The target is a bacterial DUF1732 domain-containing protein, or one domain of it, with this sequence: MGRTLQTTNQIIINEQTAFGGFRRALRREDQRHFDTLFASARKHTAAISQANHALPFESILLAMLVEQAREIEALKDKLDG

The starting design is a 64-residue minibinder: MPPNSDNSPAGRRRRSVRRGARARLAAGRLILGLIAASEHPGSPTLKAIARLVRAQMREARKLL

Here is the predicted structure of the unmutated complex.
């Protein structure tokens, strides 16, 4: 029971680590964006857990897309003044 | 003749929005890269996600 949140966090860490070679090949600025993307997925750990681990990579990507949508809307709101 | 650079609050806000839009585009490219580097990049689910990423990137480009 208390291990469920640790398991979801470990799923995110495992995916991030599996892409370690991908990360090392990025330019330094894009390495920071990589780290930020995975950190943004952690804001939705409960949603990822509820998605029933059959598609963990896809669930992590969808959490990133939710954060992308939030950030884009915030930018639009800044232009609203 | 209006100035080409603008350090007013509105000008600073516009530059902040452009920086944010560039960050959203960089994030979108990274997500597409993650899909391309995954085990099954052509799966229907990942193709659908890639389409959503590209739609978000089109919205971000409008803010440049």
């Amino acid at each position: 029971m208390g291990r469920t949140l640790q398991t979801t966090n470990q799923i995110i860490i495992n995916e991030q680590t599996a892409f370690g070679g991908f990360r090392r090949a990025l330019r330094r600025e894009d390495q920071r964006h990589f780290d930020t993307l995975f950190a943004s997925a952690r804001k939705h750990t409960a949603a990822i857990s509820q998605a029933n681990h059959a598609l963990p990579f896809e669930s992590i990507l969808l959490a990133m897309l939710v954060e992308q949508a939030r950030e884009i809307e915030a930018l639009k709101d800044k232009l609203d003044g | 003749m209006p100035p080409n650079s603008d350090n007013s609050p509105a000008g600073r806000r516009r530059r902040s929005v452009r920086r944010g839009a560039r960050a959203r585009l960089a994030a979108g490219r990274l997500i597409l890269g993650l899909i391309a580097a995954s085990e099954h990049p052509g799966s229907p689910t990942l193709k659908a996600i890639a389409r959503l990423v590209r739609a978000q990137m089109r919205e971000a480009r409008k803010l440049l």

The binder lays two helices against a mostly helical site. On the first, Leu30, Ile31 and Leu34 meet a hydrophobic patch that includes the target's Phe19, Phe22, Phe34 and Leu37, while Arg24 hydrogen-bonds to target Gln68. The second runs from target Phe57 past Leu65 to Lys76, which forms a salt bridge with binder Glu59. Every structure and outcome here reflects a computer prediction of the interface, and none is a laboratory measurement. Each variant is made from, and compared with, the best design so far, called the parent sequence.

What happens on mutating arginine 13 to alanine and leucine 30 to arginine?

The variant scores level with the parent sequence, which is kept. On the first helix, Arg13 lies against target Lys78, and Leu30 against target Phe22, Leu26 and His33. Neither replacement finds a lasting partner, and binder Leu34 and Ala37 lose touch with target Phe38 and Phe22, respectively. The contacts do not explain why these losses cost so little.

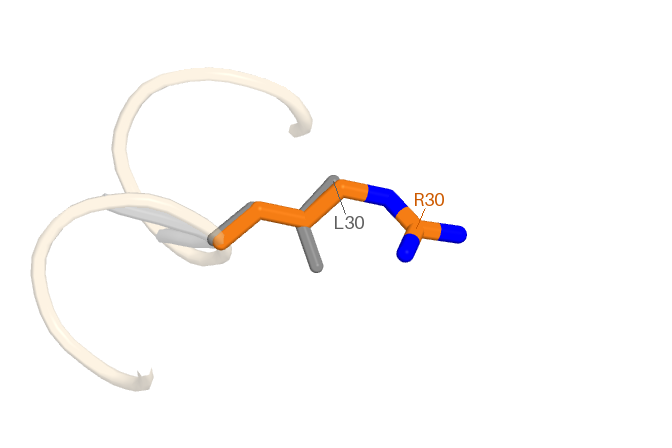
Leucine 30 to arginine, with the old binder overlaid on the new pose, the old side chain gray and the new orange; target residues, blue elsewhere, are too distant to appear. Each close-up shows one of several predicted models, with close polar atoms joined by dashes; a bond that most other predictions lack is treated as absent in the text.

Does lysine 47 to arginine make a difference?

The calculation has no real preference, so lysine stays. Both side chains are positively charged, and neither keeps in contact with the target from this spot on the second helix.

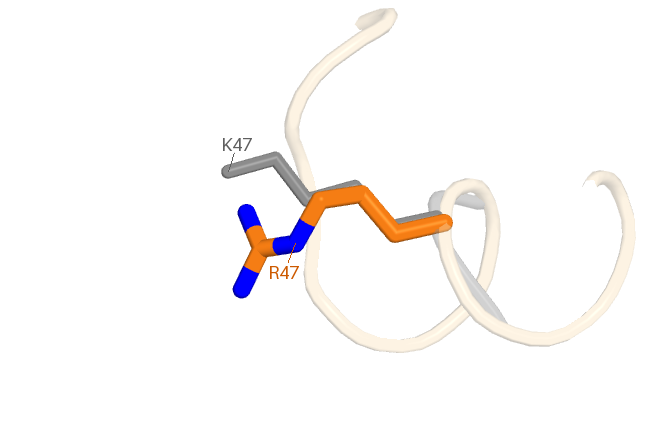
Lysine 47 to arginine, with no target residue near enough to show.

How does a variant fare with alanine 26 to lysine, alanine 27 to lysine and glutamine 56 to tryptophan?

It comes out about even and is set aside. Lys26 adds a salt bridge to target Glu29, and Lys27 a hydrogen bond to target Thr36. Trp56 rests on target Gln68 and Ile72 but lacks glutamine's hydrogen bond to the backbone of target Leu65, a residue that binder Ile31 and Ile49 also stop touching. Gains and losses may cancel.

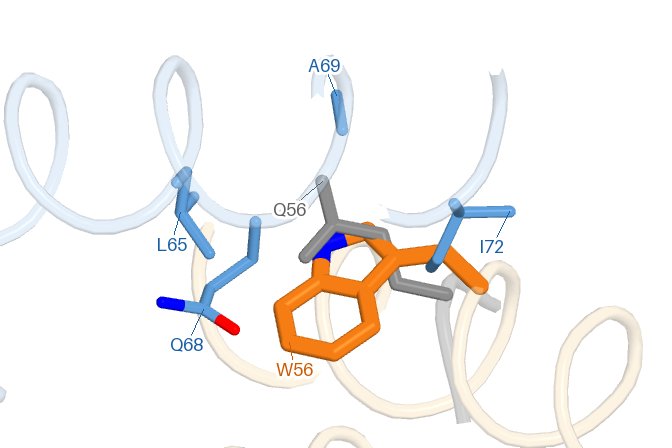
Glutamine 56 to tryptophan, beside target Leu65, Gln68, Ala69 and Ile72.

What about isoleucine 49 to methionine, glutamine 56 to valine and glutamate 59 to tyrosine?

These second-helix mutations leave the score much the same and are not kept. Met49 holds on to target Leu61 and Leu62 but lets go of Glu58 and Leu65. Val56 trades a hydrogen bond for nonpolar contact with target Leu65, and Tyr59 trades the salt bridge for contact with target Ile72. The new packing perhaps makes up for the polar links.

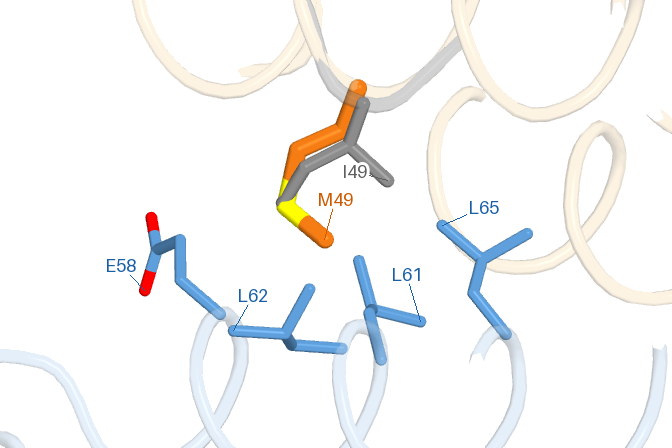
Isoleucine 49 to methionine, among target Glu58, Leu61, Leu62 and Leu65.

Where does alanine 26 to histidine rank when paired with glutamate 59 to tyrosine?

It ranks alongside the parent sequence and does not replace it. His26 stays against target His33 and adds a hydrogen bond to target Asp30. That may offset the loss of the salt bridge to target Lys76, since Tyr59 only grazes target Ile72 here.

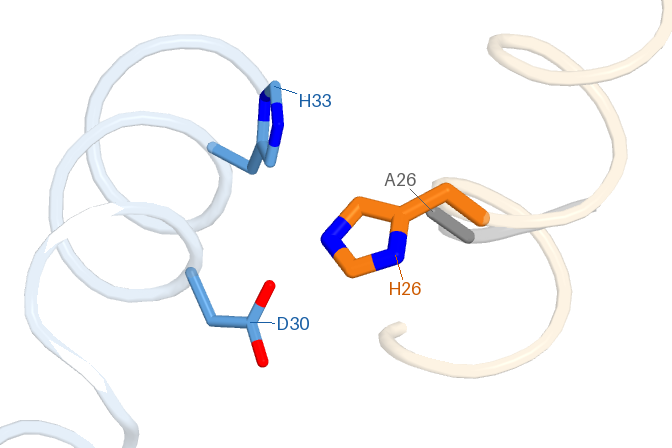
Alanine 26 to histidine, next to target Asp30 and His33.

What comes of leucine 30 to arginine together with alanine 37 to methionine?

The prediction is roughly a tie, and the parent sequence stands. Arg30 gives up leucine's contacts and forms a salt bridge with target Asp30, a natural partner for its positive charge. Met37 reaches target Phe19 as well as the Phe22 that alanine touches, possibly restoring some hydrophobic cover.

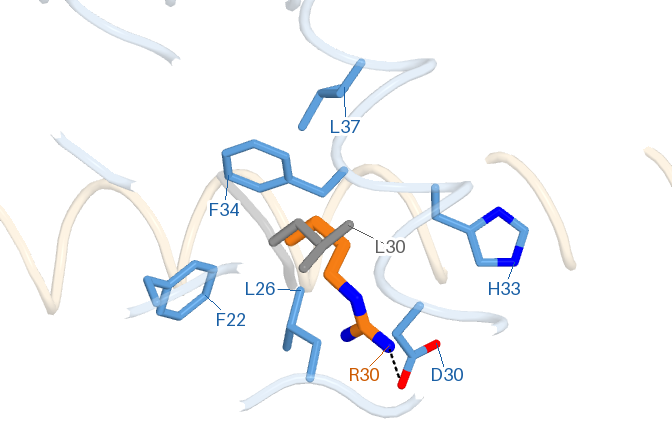
Leucine 30 to arginine, with target Phe22, Leu26, Asp30, His33, Phe34 and Leu37.

How does the calculation treat alanine 27 to isoleucine?

The mutation is neither favored nor disfavored, and alanine remains. Ala27 only brushes target Leu37 and Gln68, whereas the larger isoleucine settles against target His33 and Gln68. One helical turn away, binder Ile31 loses target Met64, so the added bulk may simply redistribute contact.

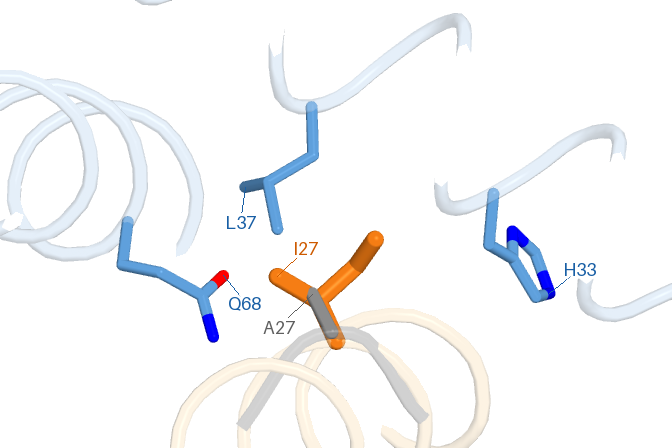
Alanine 27 to isoleucine, near target His33, Leu37 and Gln68.

What is the effect of leucine 34 to methionine?

This variant is predicted to bind more tightly and becomes the parent sequence. From the first helix, Leu34 points into an aromatic cluster formed by target Phe19, Phe22, Phe34, Phe38 and Phe57. Met34 keeps all but Phe57 and adds target Met64. As the only mutation, it earns the credit. A likely reason is that methionine, still hydrophobic but unbranched and more flexible, fits more comfortably among the rings.

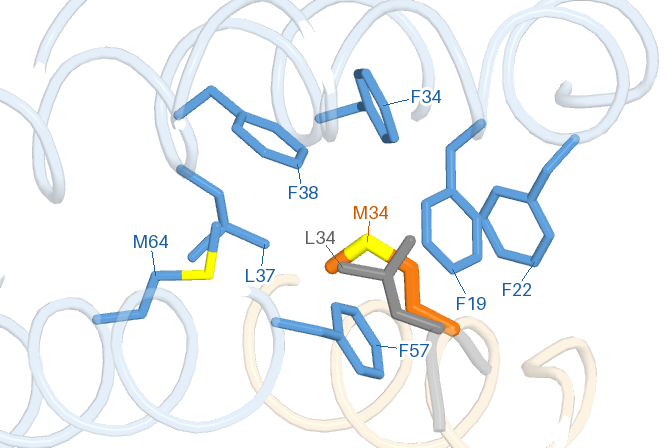
Leucine 34 to methionine, amid target Phe19, Phe22, Phe34, Phe38, Phe57 and Met64.

What follows from isoleucine 31 to valine, threonine 45 to histidine and glutamine 56 to methionine?

The score hardly moves, and none is carried forward. The shorter Val31 retains target Leu37 but loses Met64 and Leu65. Position 45 switches from target Glu58 to Leu55, and Met56 lies on target Gln68 and Ile72 without glutamine's hydrogen bond. The interface looks thinner, so the contacts alone do not account for the tie.

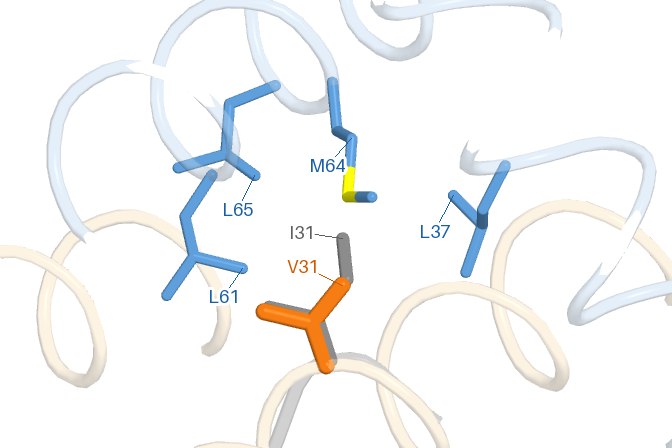
Isoleucine 31 to valine, facing target Leu37, Leu61, Met64 and Leu65.

And aspartate 6 to proline with threonine 45 to arginine?

The pair comes out ahead in the prediction, and both join the parent sequence. On the second helix, Thr45 touches target Glu58, while Arg45 reaches Leu55 in a target loop. Position 6 sits in a binder loop and has no stable target contact before or after. Arginine's length and positive charge may suit the area around target Glu58, and proline may stiffen the binder loop, but their contributions cannot be separated.

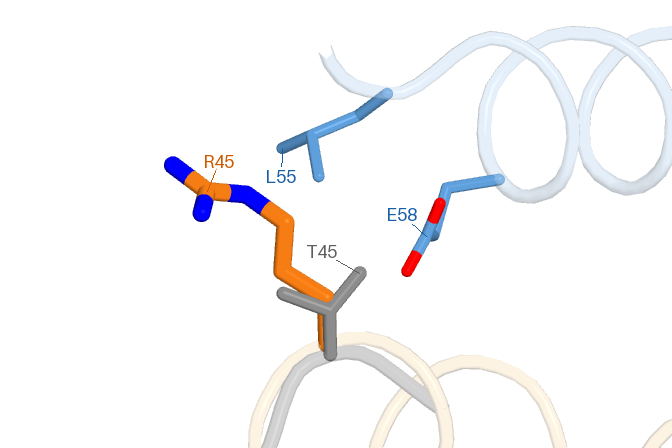
Threonine 45 to arginine, alongside target Leu55 and Glu58.

How do methionine 34 to arginine and leucine 46 to phenylalanine fare?

They score far below the parent sequence and are dropped. Arg34 forms a salt bridge with target Glu15 and touches Phe19 and Phe57, but loses target Phe22, Phe34, Phe38 and Met64. Phe46 keeps leucine's contacts with target Phe57 and Glu58 and adds Leu61. Putting a charge at the aromatic cluster is the likelier cause, although the bulk of Phe46 could contribute.

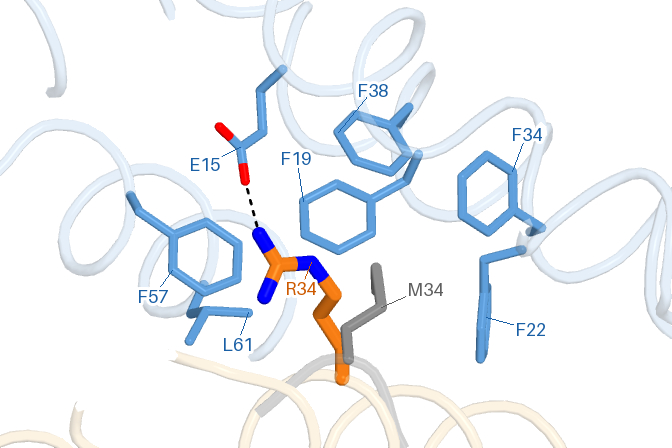
Methionine 34 to arginine, with target Glu15, Phe19, Phe22, Phe34, Phe38 and Phe57.

What happens with leucine 30 to serine, isoleucine 31 to valine and leucine 63 to phenylalanine?

The calculation disfavors this variant, so it is not kept. In the current parent sequence, Leu30 covers target Phe22, Leu26, His33, Phe34 and Leu37, a surface that small, polar serine scarcely reaches. Val31 loses target Met64, while Phe63 adds target Leu79 to Leu75 and Lys76. Because Val31 appeared earlier in a tied variant, suspicion falls on serine, or on shrinking both neighbors at once.

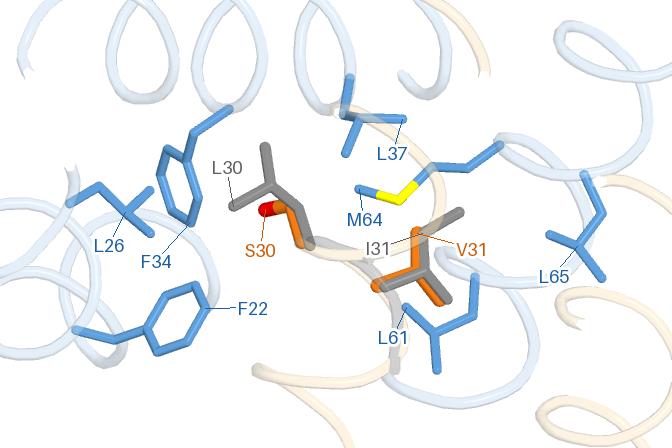
Leucine 30 to serine and isoleucine 31 to valine, with target residues including Phe22, Leu26, Phe34, Leu37 and Met64.

Does serine 16 to glutamine change the ranking?

The two designs are about equal by the score, and serine is retained. Ser16, on the first helix, hydrogen-bonds to target Lys78, whereas Gln16 merely skims target Leu75 and Lys78. That bond seems to be worth little, as is common where water can compete.

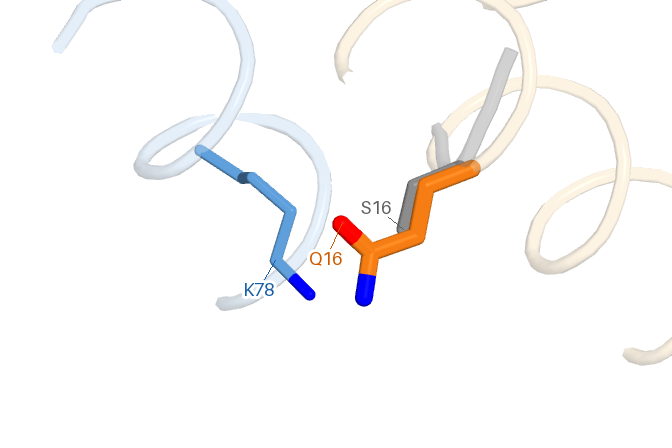
Serine 16 to glutamine, near target Lys78.

Where do leucine 30 to tyrosine, glutamine 56 to histidine and glutamate 59 to glutamine leave the design?

It is predicted to bind much more weakly, and the parent sequence holds. Tyr30 hydrogen-bonds to target Asp30 but leaves target Phe22, Leu26 and Phe34. His56 touches target Leu65, Ala69 and Ile72 without the backbone hydrogen bond, and Gln59 reduces the salt bridge with target Lys76 to a hydrogen bond. Each position has tolerated other substitutions, so the cause may be these particular side chains or the combined losses on both helices.

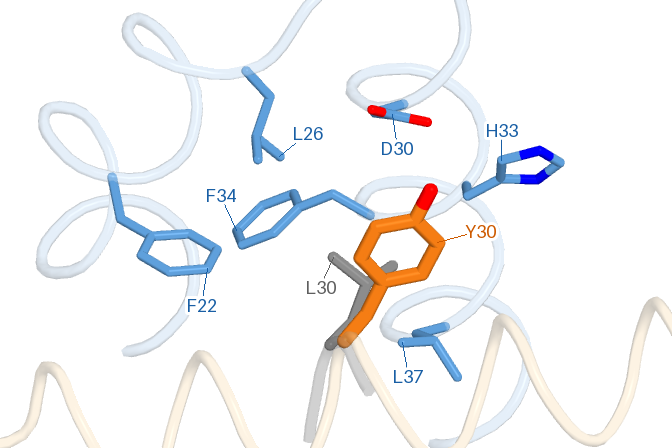
Leucine 30 to tyrosine, by target Phe22, Leu26, Asp30, His33, Phe34 and Leu37.

What about serine 16 to alanine, leucine 30 to valine and valine 53 to threonine?

This variant scores above the parent sequence and takes its place. Ala16 gives up the hydrogen bond to target Lys78, Val30 keeps only target Phe34 and Leu37, and Thr53 makes fainter contact than valine with target Leu65. Contacts shrink at each site, so they do not explain the gain. Alanine may steady the first helix, or compact valine may fit better beside binder Met34, but neither is tested alone.

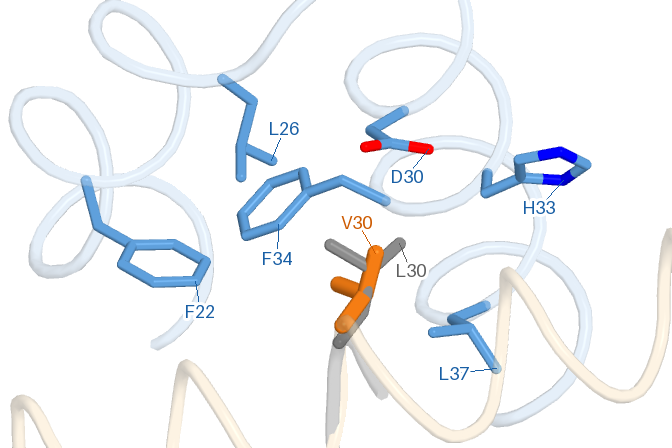
Leucine 30 to valine, shown with target Phe22, Leu26, Asp30, His33, Phe34 and Leu37.

What results from leucine 52 to isoleucine with threonine 53 to valine?

The prediction is essentially unchanged, and neither mutation is adopted. Ile52 touches target Leu65 as leucine does, while binder Val53 and Ile49 regain contact with it. Extra packing there appears to add little, which also suggests that Thr53 is not the main source of the preceding gain.

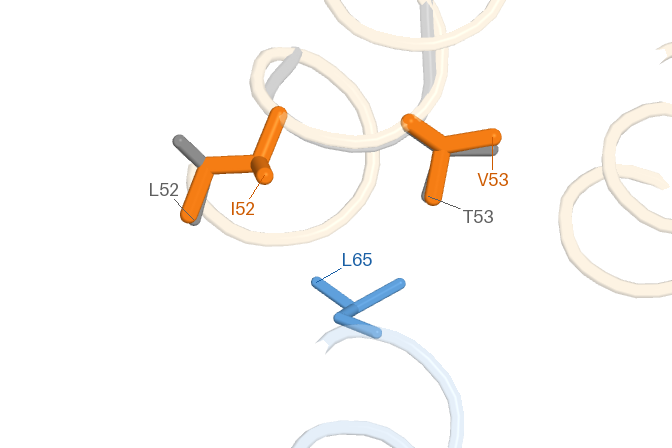
Leucine 52 to isoleucine and threonine 53 to valine, around target Leu65.

Which design ranks highest overall?

It combines aspartate 6 to proline, serine 16 to alanine, leucine 30 to valine, leucine 34 to methionine, threonine 45 to arginine and valine 53 to threonine. It scores far above the starting design, and its interface is predicted with confidence.

Its sequence is: MPPNSPNSPAGRRRRAVRRGARARLAAGRVILGMIAASEHPGSPRLKAIARLTRAQMREARKLL

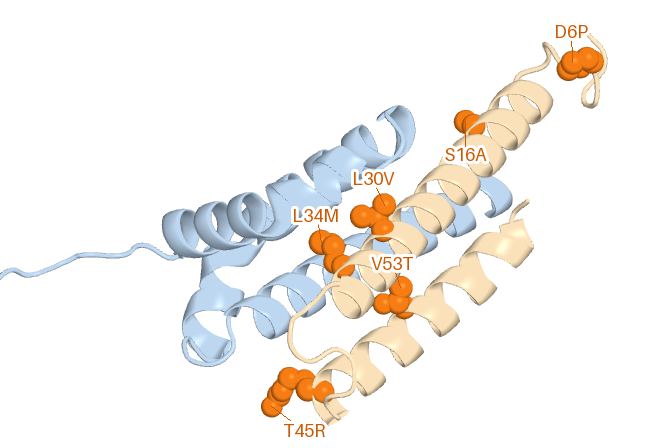
The whole final complex, with the target pale blue, the binder pale orange and side chains that differ from the start as orange spheres.

What does this target want from a binder?

The predictions favor a flexible hydrophobic side chain at binder position 34, with methionine preferred to leucine among the target's phenylalanines. Nonpolar Val30 and Ile31 extend that patch over target Phe34, Leu37 and Met64, and binder Ile35, Leu46, Ile49 and Leu52 cover the stretch from target Phe57 to Leu65. Arg45, which lies against target Leu55 and Glu58, is favored in company with binder Pro6, as is Val30 with Ala16 and Thr53.

Binder Arg24, Gln56 and Glu59 supply polar links to target Gln68, the Leu65 backbone and Lys76, though some variants replace Gln56 and Glu59 at no net cost. The calculation disfavors the combinations carrying arginine at position 34, or serine or tyrosine at position 30, while tolerating arginine at 30 in designs with Leu34. Overall, the predictions favor a good nonpolar fit at the aromatic cluster, and no variant that adds a salt bridge comes out ahead.